The starting design is an antibody Fv modelled against a helix and adjoining loop of Cox17, the cytochrome c oxidase copper chaperone, from leotiomyceta.

Target sequence: MSWLFGSSSDKAAPAPAEPQTKPAQTDKPKPCCVCKDEKTARDDCMLFSKSDDPAKECQSMIDQYKTCMAGFGFKV

Starting design: VH: QVQLVQSGAEVKKPGSSVKVSCKASGGSIGNHSVHWVRQAPGQGLEWMGIIMASYGIIYYNQRFKGRVTITADESTSTAYMELSSLRSEDTAVYYCARRANRRDGIYGVDVWGQGTLVTVSS VL: DIVMTQTPLSLSVTPGQPASISCRSSQSLLASSGDANLHWYLQKPGQSPQLLIYEASNRFSGVPDRFSGSGSGTDFTLKISRVEAEDVGVYYCMQLLQEPITFGQGTKLEIK

The predicted pose of the binder on its target:
Amino acid sequence: MSWLFGSSSDKAAPAPAEPQTKPAQTDKPKPCCVCKDEKTARDDCMLFSKSDDPAKECQSMIDQYKTCMAGFGFKV
Amino acid sequence: QVQLVQSGAEVKKPGSSVKVSCKASGGSIGNHSVHWVRQAPGQGLEWMGIIMASYGIIYYNQRFKGRVTITADESTSTAYMELSSLRSEDTAVYYCARRANRRDGIYGVDVWGQGTLVTVSS
Amino acid sequence: DIVMTQTPLSLSVTPGQPASISCRSSQSLLASSGDANLHWYLQKPGQSPQLLIYEASNRFSGVPDRFSGSGSGTDFTLKISRVEAEDVGVYYCMQLLQEPITFGQGTKLEIK
């Protein structure tokens, strides 16, 4: 599934709405919307790799993206 | 050597969708980039998009404005391209293509499917 | 988008004579490695495209040595030293440097 949805994870509740700051955790970011720099770096490396094994060449960028996503609770 | 075998020709009405399949035989599909390219009758080659399914990498040519959806099923070694809201100018041969695994440093898209003719007519 | 421009768009050649096809890109195709991300394809009548030359100058496996590629940066040339009847078809240059991947318009080679 594509990670490129334009949904913002930074929604703020209206001021007169209940100040339930912790329920904002129910608005946790979608996979499409976090770690964009890391995803772009991995994707560019993989897409344009000259190696017959792009994953080996791009391993550090793959790992950086994985680590970033794990910080948000996503497994990739 | 890997081969790409595509689904058969289709005739579609304007406004409908088509989904073309591309099966890799003799190899996997998901850990290589798979391109989709089309060619209208008498015209040149037009790139539609790319997928590397094992890594969730999918990019589209923006000229299609979201009408293209590219997916893959790694368990069947098959990639798919779906084109929606078909118009008569979408009449073309649709190709899938990928790089073969080569340790000799060959760099390019060197394995092409046989092509799938999609005809859009009222 | 990188625009790829081929000249000529059509070429009619007597068998045994040389042919030359130019491809120009709207921006440099030089990768950081120093290699050019320019590739040449031949599409014979009724067939899928086939790779001829990769990275500007390297012949793909099985391609006769009468085919050669050269160029750098934005200007590239495909040469056929002696055209044979089996060389008829449409020749395309393609850049594989960045998305969207783009092709030249094609050069139709015919025997006269």
């Amino acid at each position: 599934m594509s990670w490129l949805f334009g949904s913002s994870s930074d929604k703020a509740a209206p001021a007169p709405a209940e100040p339930q700051t912790k329920p904002a955790q129910t608005d946790k970011p979608k996979p499409c919307c976090v770690c964009k720099d890391e995803k772009t770096a991995r994707d560019d490396c993989m897409l344009f790799s000259k190696s017959d094994d792009p994953a080996k060449e791009c391993q550090s960028m793959i790992d950086q993206y994985k680590t970033c996503m794990a910080g948000f609770g996503f497994k990739v | 050597q890997v081969q790409l075998v595509q689904s058969g020709a289709e005739v579609k009405k304007p406004g409908s969708s088509v989904k073309v399949s591309c099966k890799a035989s003799g190899g996997s599909i998901g850990n290589h980039s798979v391109h989709w390219v089309r060619q209208a009758p008498g015209q040149g080659l037009e790139w539609m998009g790319i997928i590397m399914a094992s890594y969730g990498i999918i990019y589209y040519n923006q000229r299609f404005k979201g009408r293209v959806t590219i997916t893959a099923d790694e368990s069947t070694s098959t990639a798919y391209m779906e084109l929606s809201s078909l118009r008569s100018e979408d009449t073309a041969v649709y190709y899938c293509a990928r790089r073969a695994n080569r340790r000799d440093g060959i760099y390019g898209v060197d394995v092409w499917g046989q092509g799938t003719l999609v005809t859009v007519s009222s | 988008d990188i625009v790829m421009t081929q000249t000529p768009l059509s070429l009619s050649v007597t068998p045994g004579q040389p042919a030359s096809i130019s491809c120009r890109s709207s921006q440099s195709l030089l990768a950081s490695s120093g290699d050019a991300n320019l590739h040449w394809y031949l599409q014979k009548p009724g067939q899928s495209p086939q790779l001829l030359i990769y990275e500007a100058s390297n012949r793909f496996s099985g391609v006769p040595d009468r085919f050669s590629g050269s160029g750098s940066g934005t200007d590239f040339t495909l040469k056929i030293s002696r055209v044979e009847a089996e060389d008829v078809g449409v020749y395309y240059c393609m850049q594989l440097l960045q998305e969207p991947i783009t092709f030249g318009q094609g050069t139709k080679l015919e025997i006269k």

Every structure and effect on binding described here is computed, not measured. Binder residues carry H: or L: for the heavy or light chain, numbered sequentially along each, and target residues have no prefix.

CDR-H2 lies along the helix, where H:I50, H:M52, H:Y55, H:I57 and H:Y59 together cover M46 and L47. CDR-H3 hydrogen-bonds to the backbone of F48 and S49, while L:D35 and L:E55 form salt bridges with K50 in the loop.

What does H:Y55E/L:E99F do, given that H:Y55 lies against M46 and A55 with a backbone hydrogen bond to R42, and L:E99 in CDR-L3 sits near the like-charged D44? The pair is predicted to impair binding, so the starting design stays. No reliable pose emerges, which leaves no contacts to explain the result.

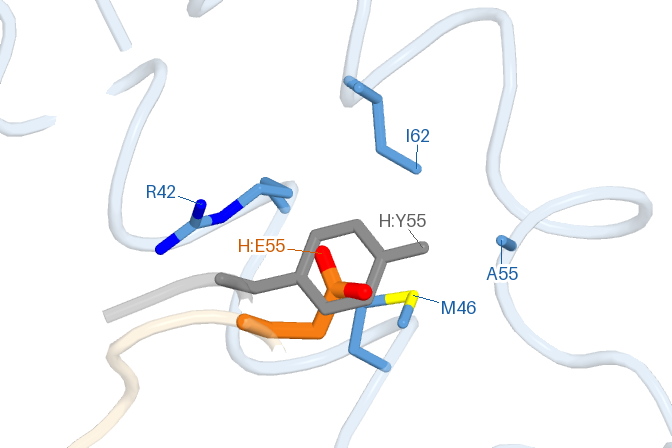
H:Y55E is shown beside R42, M46, A55 and I62, with the old side chain gray, the new one orange and target residues blue. Dashes in these pictures mark polar contacts in a single prediction; only those that persist from model to model count as bonds in the text.

In CDR-H3, H:Y107 hydrogen-bonds to the F48 backbone and rests on K50, so what happens when H:Y107F removes its hydroxyl? The edit is predicted to be tolerated, with no clear gain, and is not kept. The ring now touches F48, S49 and K50, and this packing may make up for the lost bond.

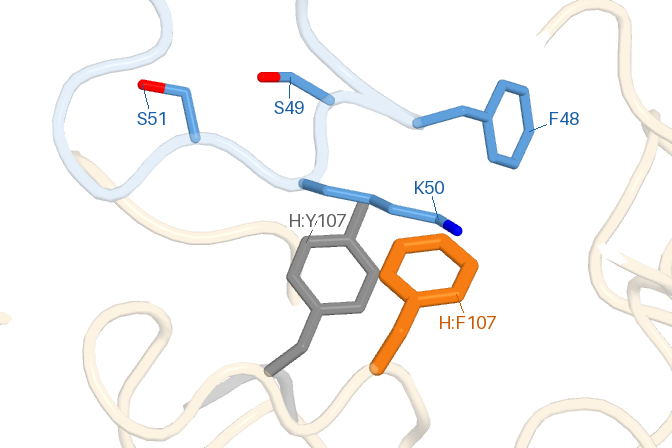
H:Y107F is shown with F48, S49, K50 and S51.

How does H:S33P fare, at a CDR-H1 serine with no lasting target contact? It comes out ahead in the prediction and becomes the best design so far. Proline reaches L47, probably extending the nonpolar cover over that leucine, and its ring may also stiffen the CDR.

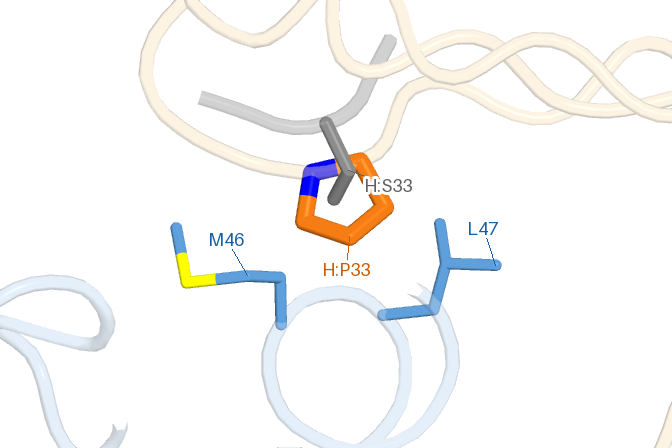
H:S33P is shown with M46 and L47.

H:I57 fits against R42, D43, M46 and L47, while L:L96 in CDR-L3 only grazes F48. What follows from H:I57F/L:L96A? This round falls far behind in the prediction and is dropped. Without a dependable pose the cause is uncertain, though a rigid ring might not fit where isoleucine did.

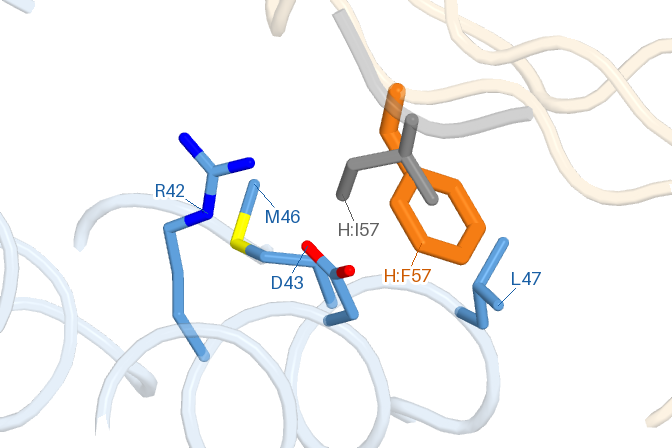
H:I57F is shown with R42, D43, M46 and L47, the variant laid onto the earlier design's pose.

In the best design so far, H:R99 in CDR-H3 hydrogen-bonds to the K50 backbone. What does H:R99L change? It is predicted to destabilize the complex and is set aside. Leucine finds no steady partner and the pose shifts: H:Y59 trades D43 for D44, H:Y55 leaves A55, and H:N101 and L:N37 meet K50. Arginine's long reach to the loop backbone seems to help position the binder.

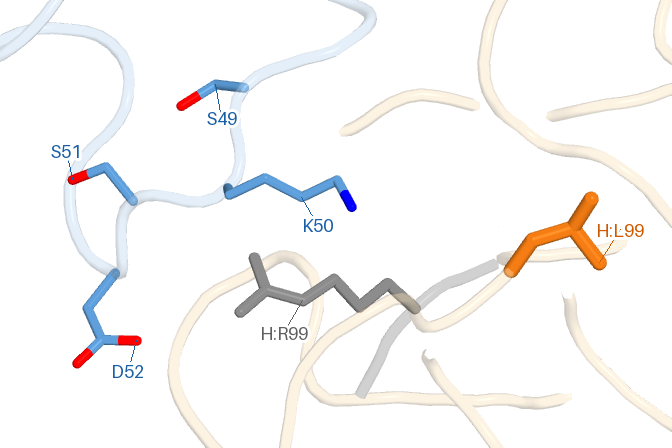
H:R99L is shown beside S49, K50, S51 and D52.

What about H:Y55F/L:L96W, which alters the ring on M46 and A55 and enlarges the leucine at the edge of F48? The variant underperforms in silico and is not kept. H:F55 retains the tyrosine's contacts and L:W96 lies against F48, but H:Y107 loses its hydrogen bond to F48 and L:I101 loses its contact there. Crowding around F48 is one possible explanation.

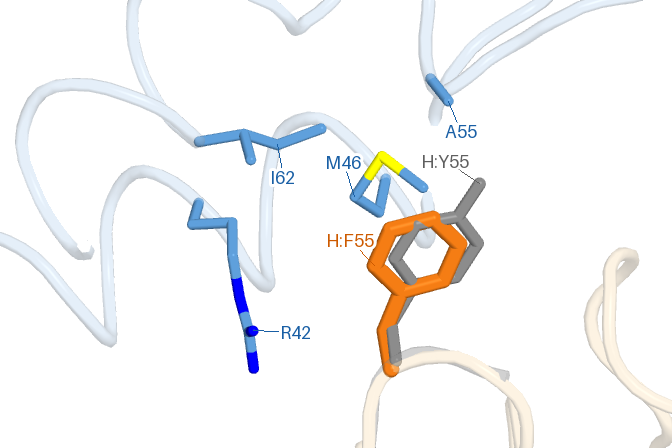
H:Y55F is shown with R42, M46, A55 and I62.

H:R99 holds the K50 backbone, and its CDR-H3 neighbor H:R103 forms a salt bridge with D52. Where does H:R99S/H:R103V land? It comes out behind in the prediction, so both arginines stay. Serine makes no stable contact and valine merely rests against D52, while L:N37 gains a bond to K50 and H:Y55 leaves A55. Losing two polar links to the loop probably outweighs what is gained.

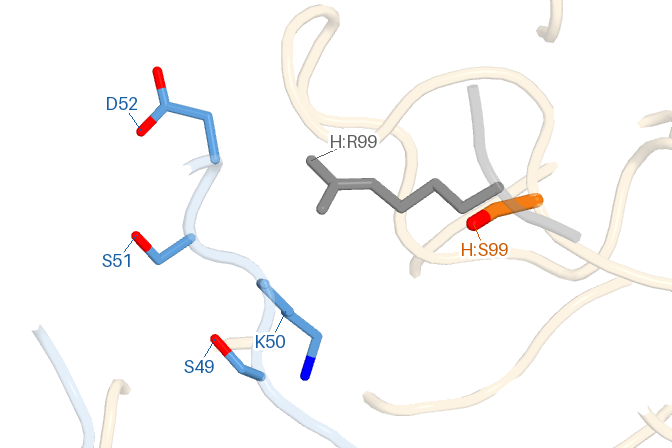
H:R99S is shown beside S49, K50, S51 and D52.

How does the complex respond to H:Y107N/L:D35K, which replaces both the tyrosine bridging F48 and K50 and the CDR-L1 aspartate paired with K50? The pair is predicted to be severely damaging and is discarded. H:N107 touches only K50, L:K35 has no steady partner, and the pose shifts, bringing H:M52 onto L47 but breaking the H:Y55 bond to R42. Repulsion between the two lysines is plausible, though this round does not isolate it.

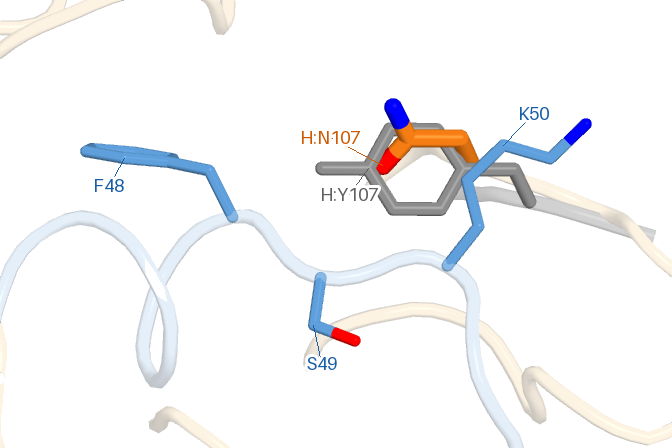
H:Y107N is shown with F48, S49 and K50.

L:S33 in CDR-L1 only brushes K50. What comes of H:Y107F/L:S33D, which puts an acid there and again removes the hydroxyl bonded to F48? The combination is predicted to impair binding, and neither edit is kept. L:D33 forms a salt bridge with K50, and H:F107 touches K50 alone. The contacts do not clearly explain this, but a third acid around one lysine may cost more in repulsion and lost hydration than it returns.

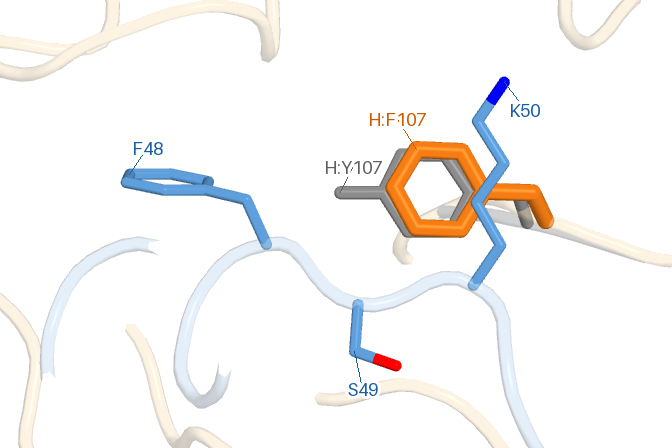
H:Y107F is shown with F48, S49 and K50.

And what of H:Y107F/L:E99L, which removes the same hydroxyl along with the glutamate near D44? It is predicted to improve binding, and both edits join H:S33P in the best design so far. H:F107 spans F48, S49 and K50, while L:L99 takes over from L:I101 against F48. Since H:Y107F alone was neutral in the starting design, the gain probably comes from exchanging a repelling charge for a nonpolar contact.

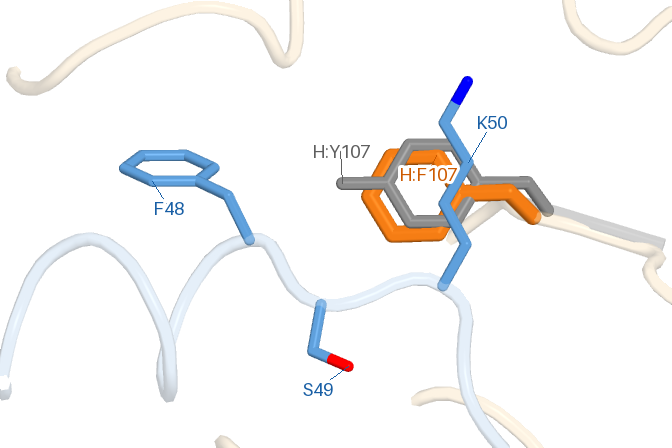
H:Y107F is drawn next to F48, S49 and K50.

On the helix, H:I57 touches R42, D43, M46 and L47, and H:Y59 hydrogen-bonds to D43 while leaning on L47. What is the effect of H:I57N/H:Y59R? The variant underperforms badly in silico and is dropped. H:N57 bonds to D43, H:R59 pairs with D44, and CDR-H3 rearranges its bonds to the target backbone, but H:P33 leaves L47 and H:Y55 loses its bond to R42. New polar pairs apparently cannot replace a close, largely nonpolar fit.

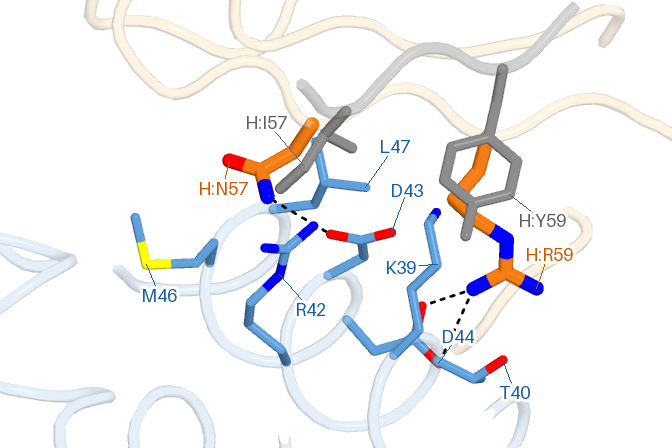
H:I57N/H:Y59R is shown with target residues including R42, D43, D44, M46 and L47.

What happens when L:D35N neutralizes one of the acids paired with K50? The prediction is essentially unchanged, and aspartate stays. Asparagine hardly reaches K50, while L:I101 regains F48. This salt bridge therefore looks dispensable, perhaps because L:E55 still offers K50 a negative charge.

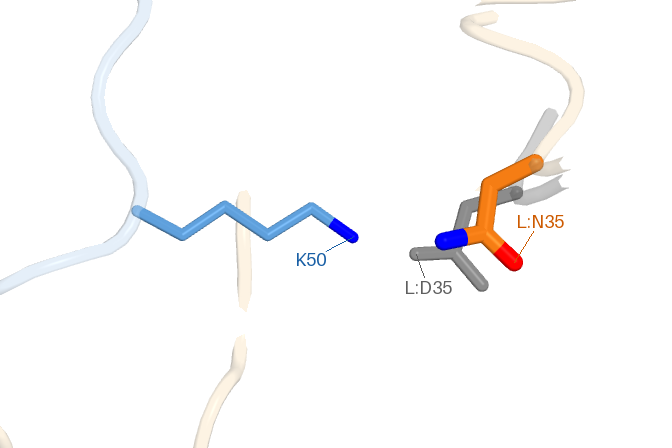
L:D35N is shown with K50.

How does H:I57W/L:L99I fare, enlarging the isoleucine over M46 and L47 and reshaping the leucine on F48? It is predicted to destabilize the complex greatly and is not kept. There is no trustworthy pose to inspect. Every replacement of H:I57 so far accompanies a large predicted loss, which suggests a snug site, although each comes with a second edit.

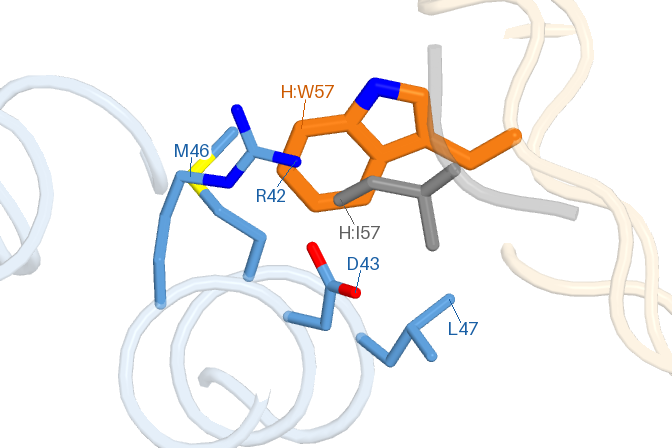
H:I57W is shown with R42, D43, M46 and L47.

H:Y55 now touches M46 and keeps its backbone bond to R42, while H:F107 covers F48, S49 and K50. What does H:Y55F/H:F107N bring? It comes out level in the prediction, leaving the best design so far unchanged. H:F55 keeps those contacts and adds A55, so the hydroxyl seems unnecessary. H:N107 touches only K50, but L:L96 and L:I101 close onto F48 and may compensate.

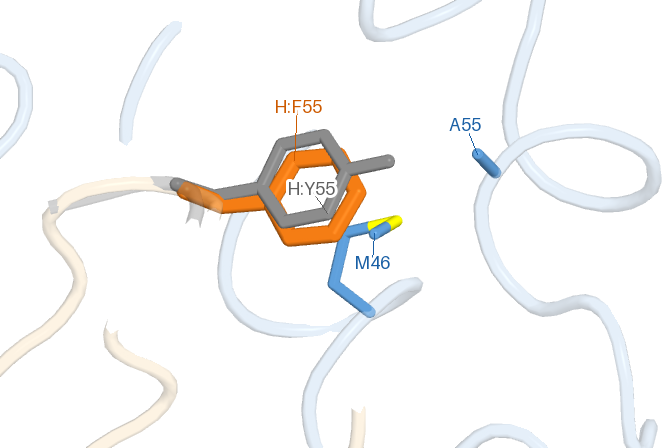
H:Y55F is shown with M46 and A55, the old binder laid onto the new pose.

H:M52 rests on M46 and P54, and L:N37 in CDR-L1 has no consistent target contact. What results from H:M52I/L:N37R? The pair is predicted to be advantageous and is carried forward. H:I52 lies across M46 and L47, L:R37 hydrogen-bonds to the F48 backbone, and H:Y55 gains I62. Either the reshaped packing or the new bond could be responsible, or both.

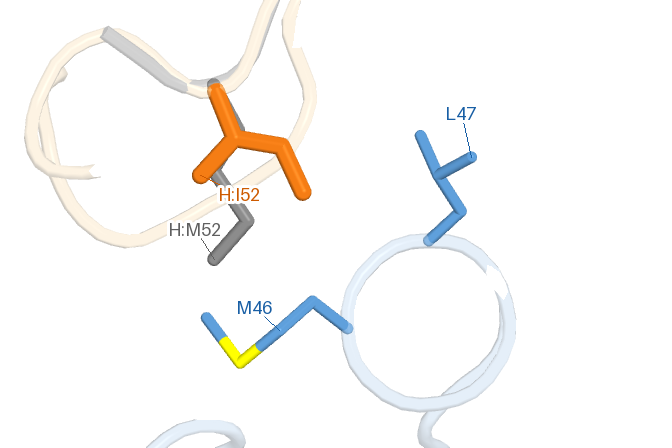
H:M52I is shown with M46 and L47, the old binder laid onto the new pose.

The best design overall carries H:S33P/H:M52I/H:Y107F/L:N37R/L:E99L. It far outperforms the starting design in silico, and its interface is modelled with confidence.

Final design: VH: QVQLVQSGAEVKKPGSSVKVSCKASGGSIGNHPVHWVRQAPGQGLEWMGIIIASYGIIYYNQRFKGRVTITADESTSTAYMELSSLRSEDTAVYYCARRANRRDGIFGVDVWGQGTLVTVSS VL: DIVMTQTPLSLSVTPGQPASISCRSSQSLLASSGDARLHWYLQKPGQSPQLLIYEASNRFSGVPDRFSGSGSGTDFTLKISRVEAEDVGVYYCMQLLQLPITFGQGTKLEIK

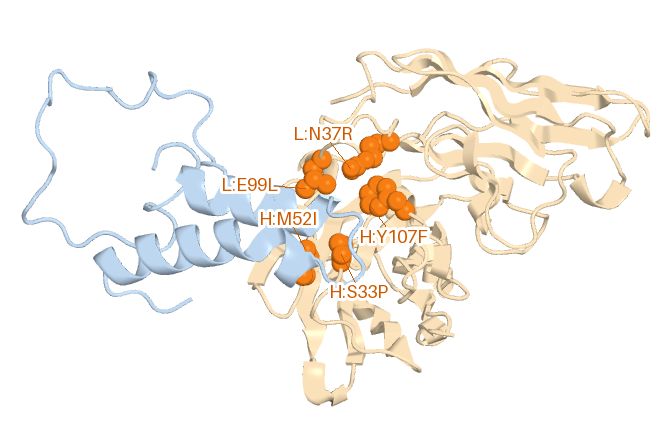
The whole final complex is shown with the target pale blue, the binder pale orange and the side chains that differ from the start as orange spheres.

What, then, does Cox17 want from a binder? The predictions favor a close nonpolar fit over M46 and L47, with proline at H:33 and isoleucines at H:50, H:52 and H:57. These are flanked by an aromatic ring at H:55 and a tyrosine at H:59 that bonds to D43. Around F48 they favor leucine at L:99 over an acid near D44, while H:107 is more forgiving.

Along the target backbone the predictions favor long hydrogen-bond donors, most clearly H:R99 and possibly L:R37. K50 is met by L:D35 and L:E55, though the first can be neutral. The changes to avoid are removing H:R99 and, on the weaker evidence of paired edits, placing bulky or polar residues at H:57, an acid at H:55, tryptophan at L:96, lysine at L:35 or a third acid beside K50.